The YjcQ protein from bacteria poses a chemical problem of mixed character. At the site considered here, acidic side chains lie close to aromatic and aliphatic ones, so a binder must accommodate charges that are costly to take out of water beside surfaces that are favorable to bury.

Target sequence: MTNKEFILDSLIDDDEAFTQILEYFKLAAEIKISPLELKKMLNEMVEEGYLFINYAWKTERDEYPYSLTEKGRIAWNNIQNKNSNRNN

The starting design is a helical minibinder of 86 residues: DDELYRALLGLSKAELRRLIRELERIHRALSREMEAAIRRVEEAERAGRISAEEADRRKRRIRAIYGERKYPYKVKLMLARMALRA

This is the structural model for those sequences.
């Protein structure tokens, strides 16, 4: 599983801000990312149209969350469909 | 948590899919509860019963409370989806 796939997983159920996404990476020993690498990757995914920054609200940590775009949700579903086909 | 992830890797794919479906059900139910609570605050604001500042404060509080309630299910979901793909 790539870091981008993990980011999509972190956002499919809820919008999440940078600090919370970083904490999710710390839970998975097999997937590691530095804070700088995560910030760069999130910016890239926003520029590529998978995510947007939701300025309508802030978390308790005073951060704006990221949301999946429709393109981001489609990308997540494609990952699930690929895995489902392999596991059937 | 490494211990949790290792336990999840020990489940079959069918067991992981069932676990993921149950975790998704619980997480969605909590999200619906949160959304209902948010809607009640927004209605109070539209009715003039509370100010916009008070409405914002209550909504941020509600999101924080439900974030904490959803957190253990979100962690398990993410790790279970990783295990399913392993």
């Amino acid at each position: 599983m790539t870091n981008k796939e993990f980011i999509l997983d972190s956002l499919i159920d809820d919008d999440e801000a940078f600090t919370q996404i970083l904490e999710y990476f710390k839970l998975a020993a097999e997937i590691k990312i530095s804070p700088l690498e995560l910030k760069k990757m999130l910016n890239e995914m926003v520029e590529e149209g998978y995510l947007f920054i939701n300025y309508a609200w802030k978390t308790e940590r005073d951060e704006y969350p990221y949301s999946l775009t429709e393109k981001g949700r489609i990308a997540w579903n494609n990952i699930q469909n690929k895995n489902s086909n392999r596991n059937n | 948590d490494d211990e949790l992830y290792r336990a999840l890797l020990g489940l079959s794919k069918a067991e992981l899919r069932r676990l993921i479906r149950e975790l998704e059900r619980i997480h969605r139910a909590l999200s619906r509860e949160m959304e209902a609570a948010i809607r009640r605050v927004e209605e109070a604001e539209r009715a003039g019963r509370i100010s916009a500042e008070e409405a914002d404060r209550r909504k941020r509080r509600i999101r924080a409370i439900y974030g904490e309630r959803k957190y253990p299910y979100k962690v398990k979901l993410m790790l279970a989806r990783m295990a399913l793909r392993a």

All structures and outcomes below come from computational prediction and assessment of the interface, and none is measured. Each mutant is made from, and compared with, the best design so far, called the incumbent.

## Mutant 1: L77E

With L77E, binding is expected to stay about level with the incumbent's. The binder's L77, in its third helix, only grazes target D13, and the glutamate makes no lasting contact. Little is lost locally, but the binder takes a different pose, so the tie does not show that the position is unimportant. The starting design remains the incumbent.

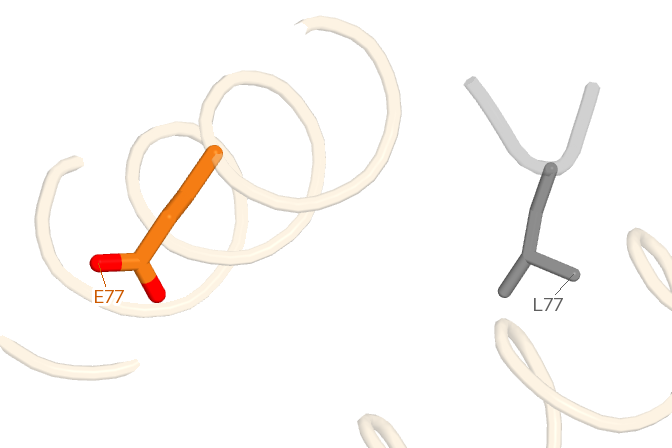
L77E, with the old binder laid onto the new pose and no target residue near enough to draw; in close-ups, old side chains are gray, new ones orange and target residues blue. Each close-up shows one of several predicted models, with close polar atoms joined by dashes; the text follows the consensus of the predictions, so the two can differ.

## Mutant 2: D1S and A64G

The D1S and A64G mutant is predicted to be affinity-enhancing. At the binder's N-terminus, a backbone hydrogen bond to target L27 fades to a light touch, as does the contact of position 64 with target E60. Meanwhile, binder K74 trades its salt bridge to target E16 for one to D13 and gains a hydrogen bond to the D9 backbone. The benefit may lie in this reseating, though neither substitution can be credited alone. Both are carried forward.

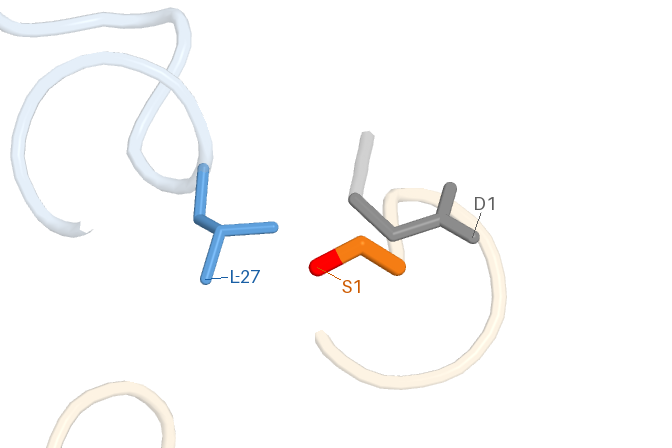
D1S beside target L27.

## Mutant 3: L77F and M78Q

Carrying L77F and M78Q, the binder is predicted to interact far more weakly than the incumbent, and no reliable complex emerges. Binder M78 had rested against target F6, D9, S10 and Y24. A polar amide probably suits those aromatic rings poorly, but the added bulk at 77 could also be responsible.

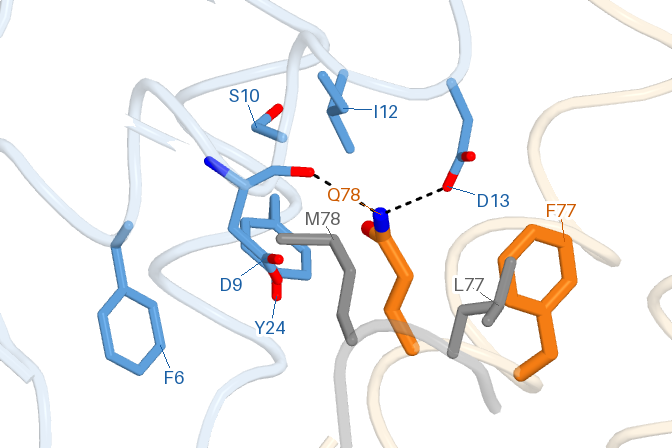
M78Q and L77F with target F6, D9, S10, I12, D13 and Y24.

## Mutant 4: K70Q

K70Q is modelled as a worse binder than the incumbent. The lysine forms a salt bridge with target D14, which the neutral glutamine merely brushes. Binder K74 also lets go of target D13 and the D9 backbone and returns to E16. The charge at 70 thus seems to help position its neighbor one helical turn away.

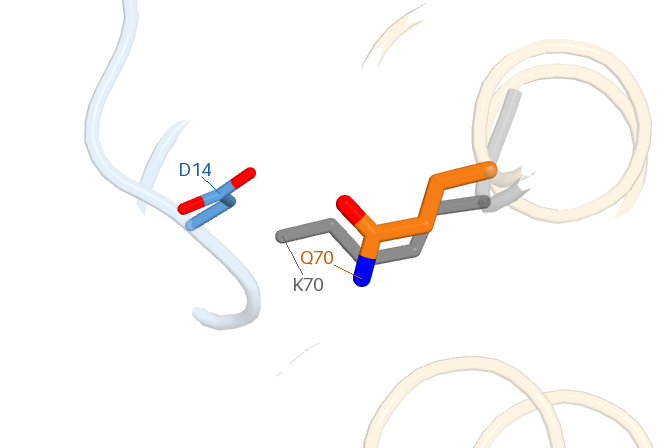
K70Q beside target D14.

## Mutant 5: R81E and R85Q

Predicted binding by the R81E and R85Q mutant trails the incumbent's by a wide margin, with no dependable placement on the target. Binder R81 had paired with target D13 and lain against W76, while R85 had paired with D9. Reversing one charge and removing the other plausibly turns attraction to these aspartates into repulsion.

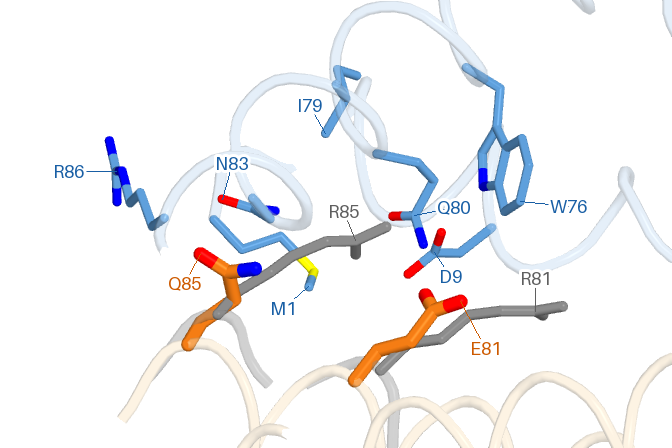
R85Q and R81E laid onto the earlier pose, near target M1, D9, W76, Q80 and N83.

## Mutant 6: K74R and R81K

Once K74R and R81K are introduced, binding is expected to fall sharply, and the binder's position becomes uncertain. Both substitutions preserve charge, so charge alone appears insufficient. Lysine's compact ammonium group at 74 reaches the backbone of target D9 and S10, while arginine's flat guanidinium at 81 suits both D13 and W76. Either fit may be spoiled.

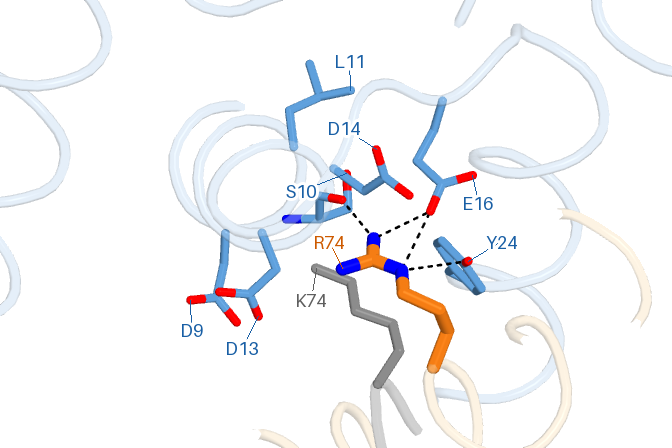
K74R among target D9, S10, D13, D14, E16 and Y24.

## Mutant 7: R63A and R81G

The prediction classes R63A with R81G as strongly affinity-reducing and yields no trustworthy arrangement. Truncation removes the side chain that lay against target W57 from binder position 63, and the partner of D13 and W76 from position 81. Glycine may also loosen the helix. These effects cannot be separated here.

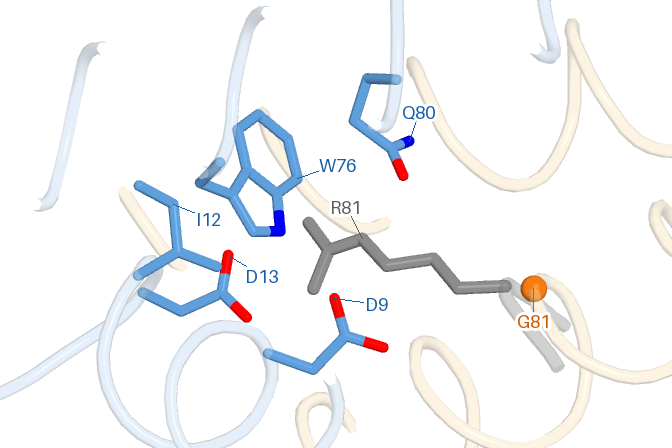
R81G laid onto the earlier pose, near target D9, I12, D13, W76 and Q80.

## Mutant 8: M78L

Carrying M78L, the binder forms a stronger predicted interaction than the incumbent. Leucine keeps methionine's contacts with target F6, D9 and Y24 but gives up S10, and binder R85 now meets target N83. Shorter and less flexible, leucine probably fits the aromatic patch at a smaller cost in conformational freedom. M78L joins the incumbent.

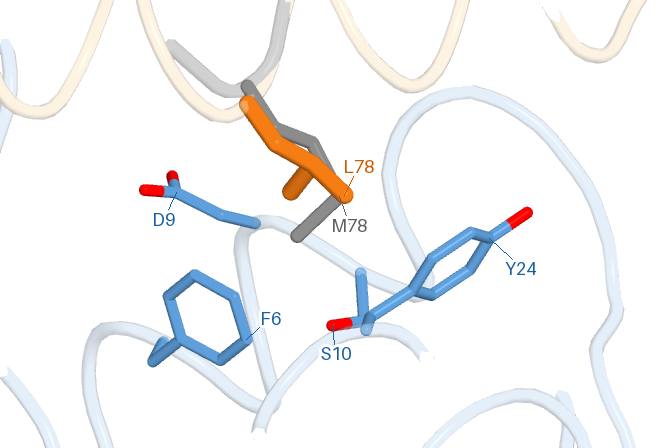
M78L with target F6, D9, S10 and Y24.

## Mutant 9: G64A and L78F

The G64A and L78F mutant is predicted to be a much poorer binder than the incumbent. Alanine, like glycine, hardly reaches target E60. Phenylalanine keeps leucine's partners and adds target S10, but binder K74 loses its hydrogen bonds to the D9 and S10 backbone and swings toward D14 and E16. The larger ring may crowd it out, although it is not the only change.

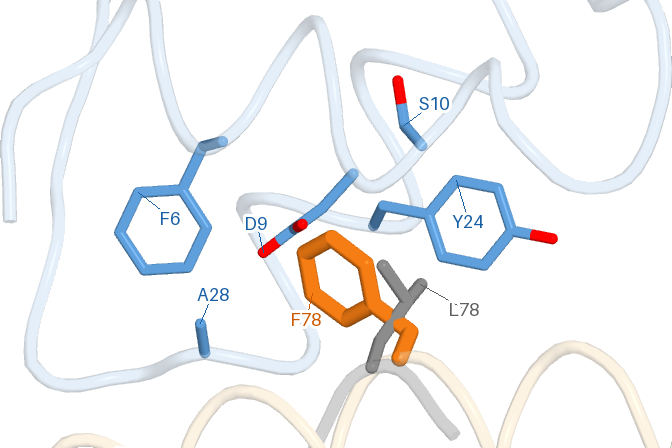
L78F with target F6, D9, S10, Y24 and A28.

## Mutant 10: H27N

Computed binding by H27N falls short of the incumbent's. In the binder's second helix, H27 leans against target D13, whereas asparagine hydrogen-bonds to D14. Binder K74 again leaves the target backbone for D14 and E16. The new polar contacts apparently fail to repay the loss, suggesting that the histidine helps support the arrangement around D13.

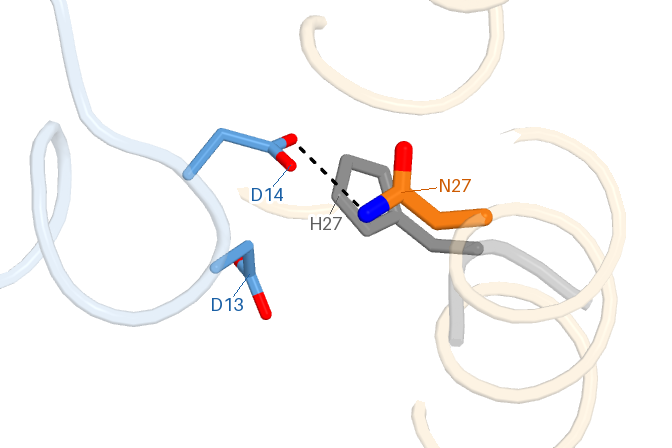
H27N beside target D13 and D14.

## Mutant 11: K74R and R85N

With K74R and R85N, binding is expected to drop far below the incumbent's. Arginine at 74 keeps the hydrogen bond to the backbone of target S10 and adds one to Y24, but loses the D9 backbone and pairs with E16 instead of D13. The short asparagine at 85 reaches target N83 but neither M1 nor D9. Both changes may contribute.

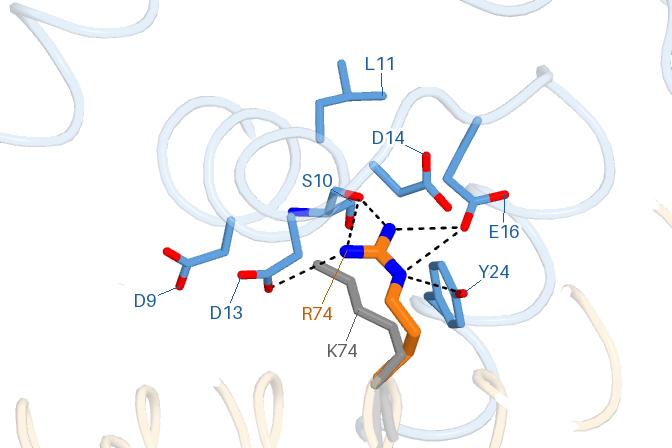
K74R with target D9, S10, D13, D14, E16 and Y24.

## Mutant 12: Y71R and L78W

Y71R with L78W is predicted to reduce affinity severely. Binder position 71 exchanges aromatic contact with target Y24 for a salt bridge to E23. Tryptophan at 78 extends to target F25, while binder K74 loses its hold on the D9 and S10 backbone. This resembles the phenylalanine case and again suggests crowding, though losing the tyrosine may matter too.

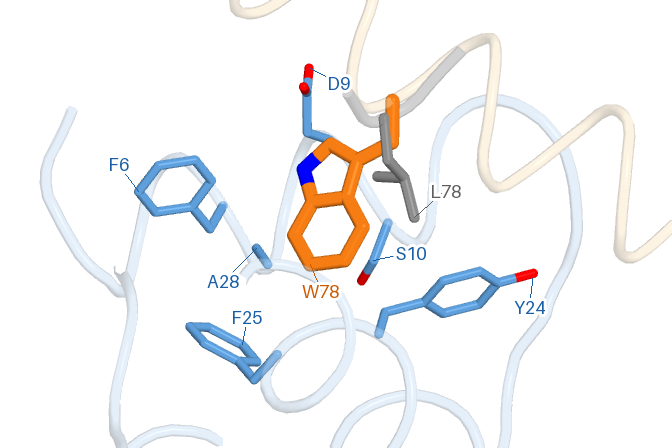
L78W with target F6, D9, S10, Y24, F25 and A28.

## Mutant 13: K70Y

Bearing K70Y, the binder makes a far weaker modelled interaction than the incumbent. Tyrosine only skims target D13 and D14, and the salt bridge from position 70 disappears. Binder K74 takes up D14, abandoning D13 and the D9 backbone. As with glutamine, a neutral residue at 70 seems to let K74 be drawn out of place.

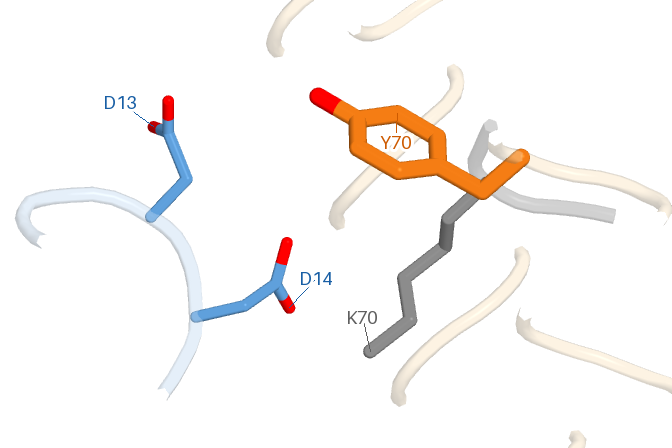
K70Y beside target D13 and D14.

## Mutant 14: D2A and L78F

The D2A and L78F mutant is expected to bind much less well than the incumbent. Binder D2 had only a marginal contact with target A29, and alanine has no persistent one. Phenylalanine now misses target F6, and binder K74 again leaves the backbone. The same shift alongside a different second substitution strengthens the suspicion that the ring is responsible.

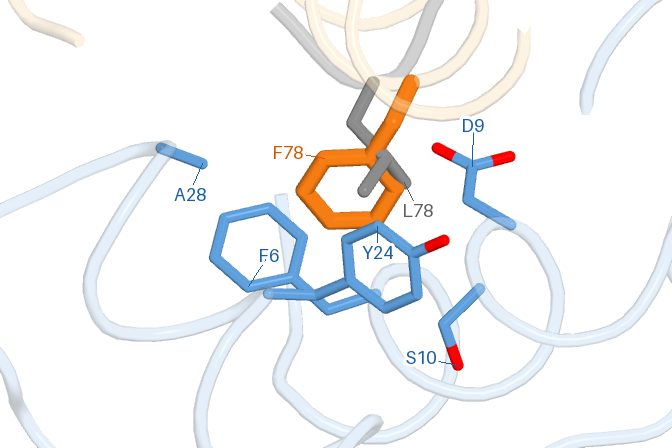
L78F near target F6, D9, S10, Y24 and A28.

## Mutant 15: R81M

Predicted binding by R81M lags far behind the incumbent's. Methionine touches target D9 but replaces neither the salt bridge to D13 nor the contact with W76. Binder K74 also loses D13 and the D9 backbone. This single substitution isolates position 81 and suggests that a long side chain is inadequate without arginine's charged head.

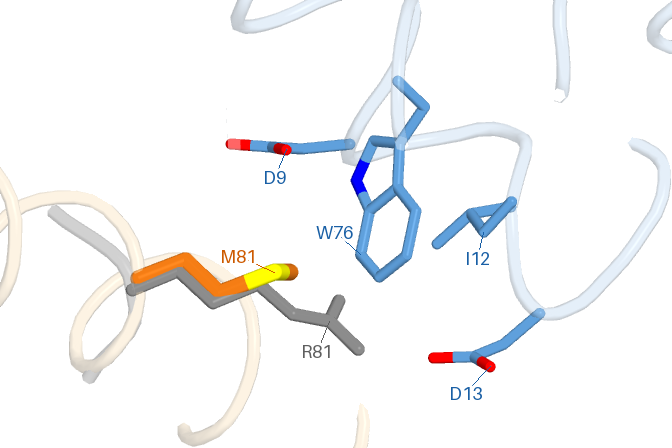
R81M with target D9, I12, D13 and W76.

## Mutant 16: L77N

Once L77N is made, binding is expected to decline steeply, and no convincing docked structure is found. The leucine's slight contact with target D13 does not explain this. Asparagine favors helices less than leucine or the earlier glutamate does, so a disturbance of the binder's own structure is possible.

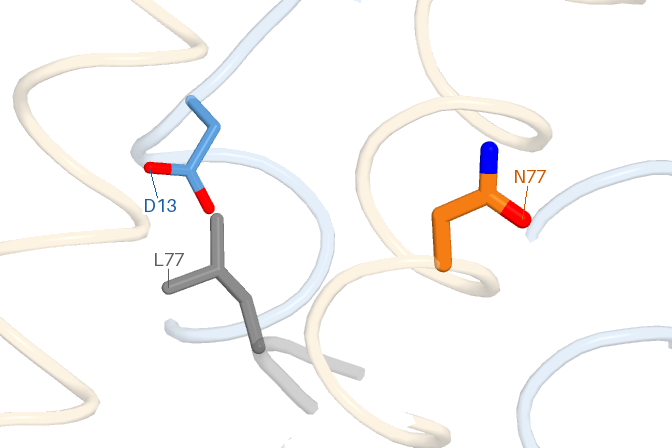
L77N laid onto the earlier pose, beside target D13.

## Mutant 17: L77A and R81F

The L77A and R81F mutant is computed to be strongly affinity-reducing, with its placement unresolved. Phenylalanine might in principle lie against target W76, but it cannot pair with D13. Given R81M, losing the arginine could be enough, which leaves the effect of alanine at 77 unknown.

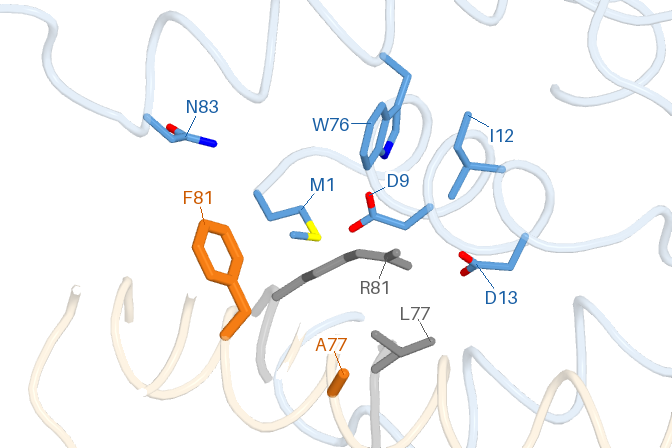
R81F and L77A laid onto the earlier pose, near target M1, D9, D13, W76 and N83.

## Mutant 18: Y5K and K74Y

Carrying Y5K and K74Y, the binder has a far weaker predicted interaction than the incumbent. Position 5, in the first helix, loses its hydrogen bond to target E30. Tyrosine at 74 still lies against target S10, D13 and Y24 and bonds to the S10 and L11 backbone, but offers D13 no countercharge. Either loss could be costly.

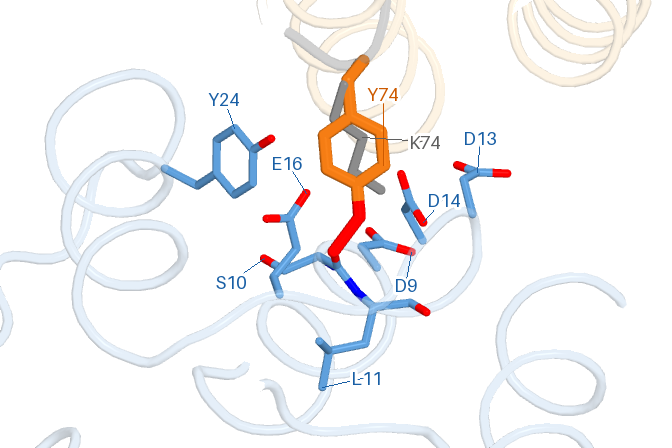
K74Y among target D9, S10, L11, D13 and Y24.

## Mutant 19: G67F and R85L

The G67F and R85L mutant is predicted to be a better binder than the incumbent. Phenylalanine lies against target Q20, where glycine made no stable contact, and may also firm up the helix. Leucine gives up the salt bridge to target D9 but retains M1 and N83, and binder R81 now pairs with both D9 and D13. The binder's S1 and D2 also gain hydrogen bonds to the backbone of target L27 and A29. Neither substitution is tested alone, and both are kept.

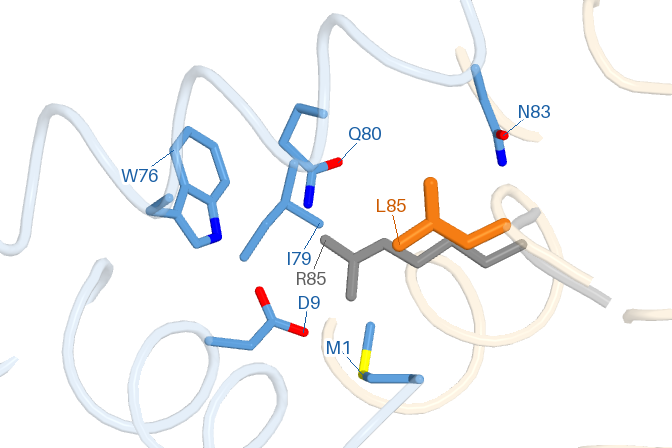
R85L with target M1, D9, W76, I79, Q80 and N83.

## What the target favors

The best design overall carries D1S, A64G, G67F, M78L and R85L. Its interface is modelled with confidence, and its predicted binding is far better than that of the starting design.

Final sequence: SDELYRALLGLSKAELRRLIRELERIHRALSREMEAAIRRVEEAERAGRISAEEADRRKRRIRGIYFERKYPYKVKLLLARMALLA

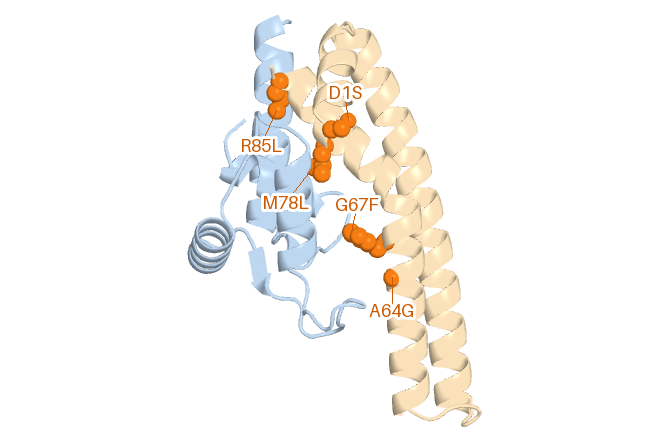
The final complex, with the target pale blue, the binder pale orange and side chains that differ from the start as orange spheres.

The predictions favor a helix that presents precisely placed positive charges to the target's aspartates: binder K70 for D14, K74 for D13 and the D9 and S10 backbone, and R81 for D9, D13 and the ring of W76. Single substitutions support the choices at 70 and 81, and H27 beside them. The case for K74 rests on double mutants and on its repeated displacement in designs predicted to be weaker.

Next to these charges, the models favor nonpolar side chains of the right size, most clearly leucine at binder position 78 against target F6 and Y24. Binder Y71, V75 and M82 extend this surface over target Y24, L27, M1 and I31, although none is varied alone. At the edges, phenylalanine at 67 and leucine at 85 are favored as a pair.

The changes to avoid, by these predictions, are neutral residues at 70 or 81, aromatic bulk at 78, and asparagine at 27 or 77. New salt bridges to target D14 or E16 appear to be a poor exchange when they take binder K74 away from the target backbone.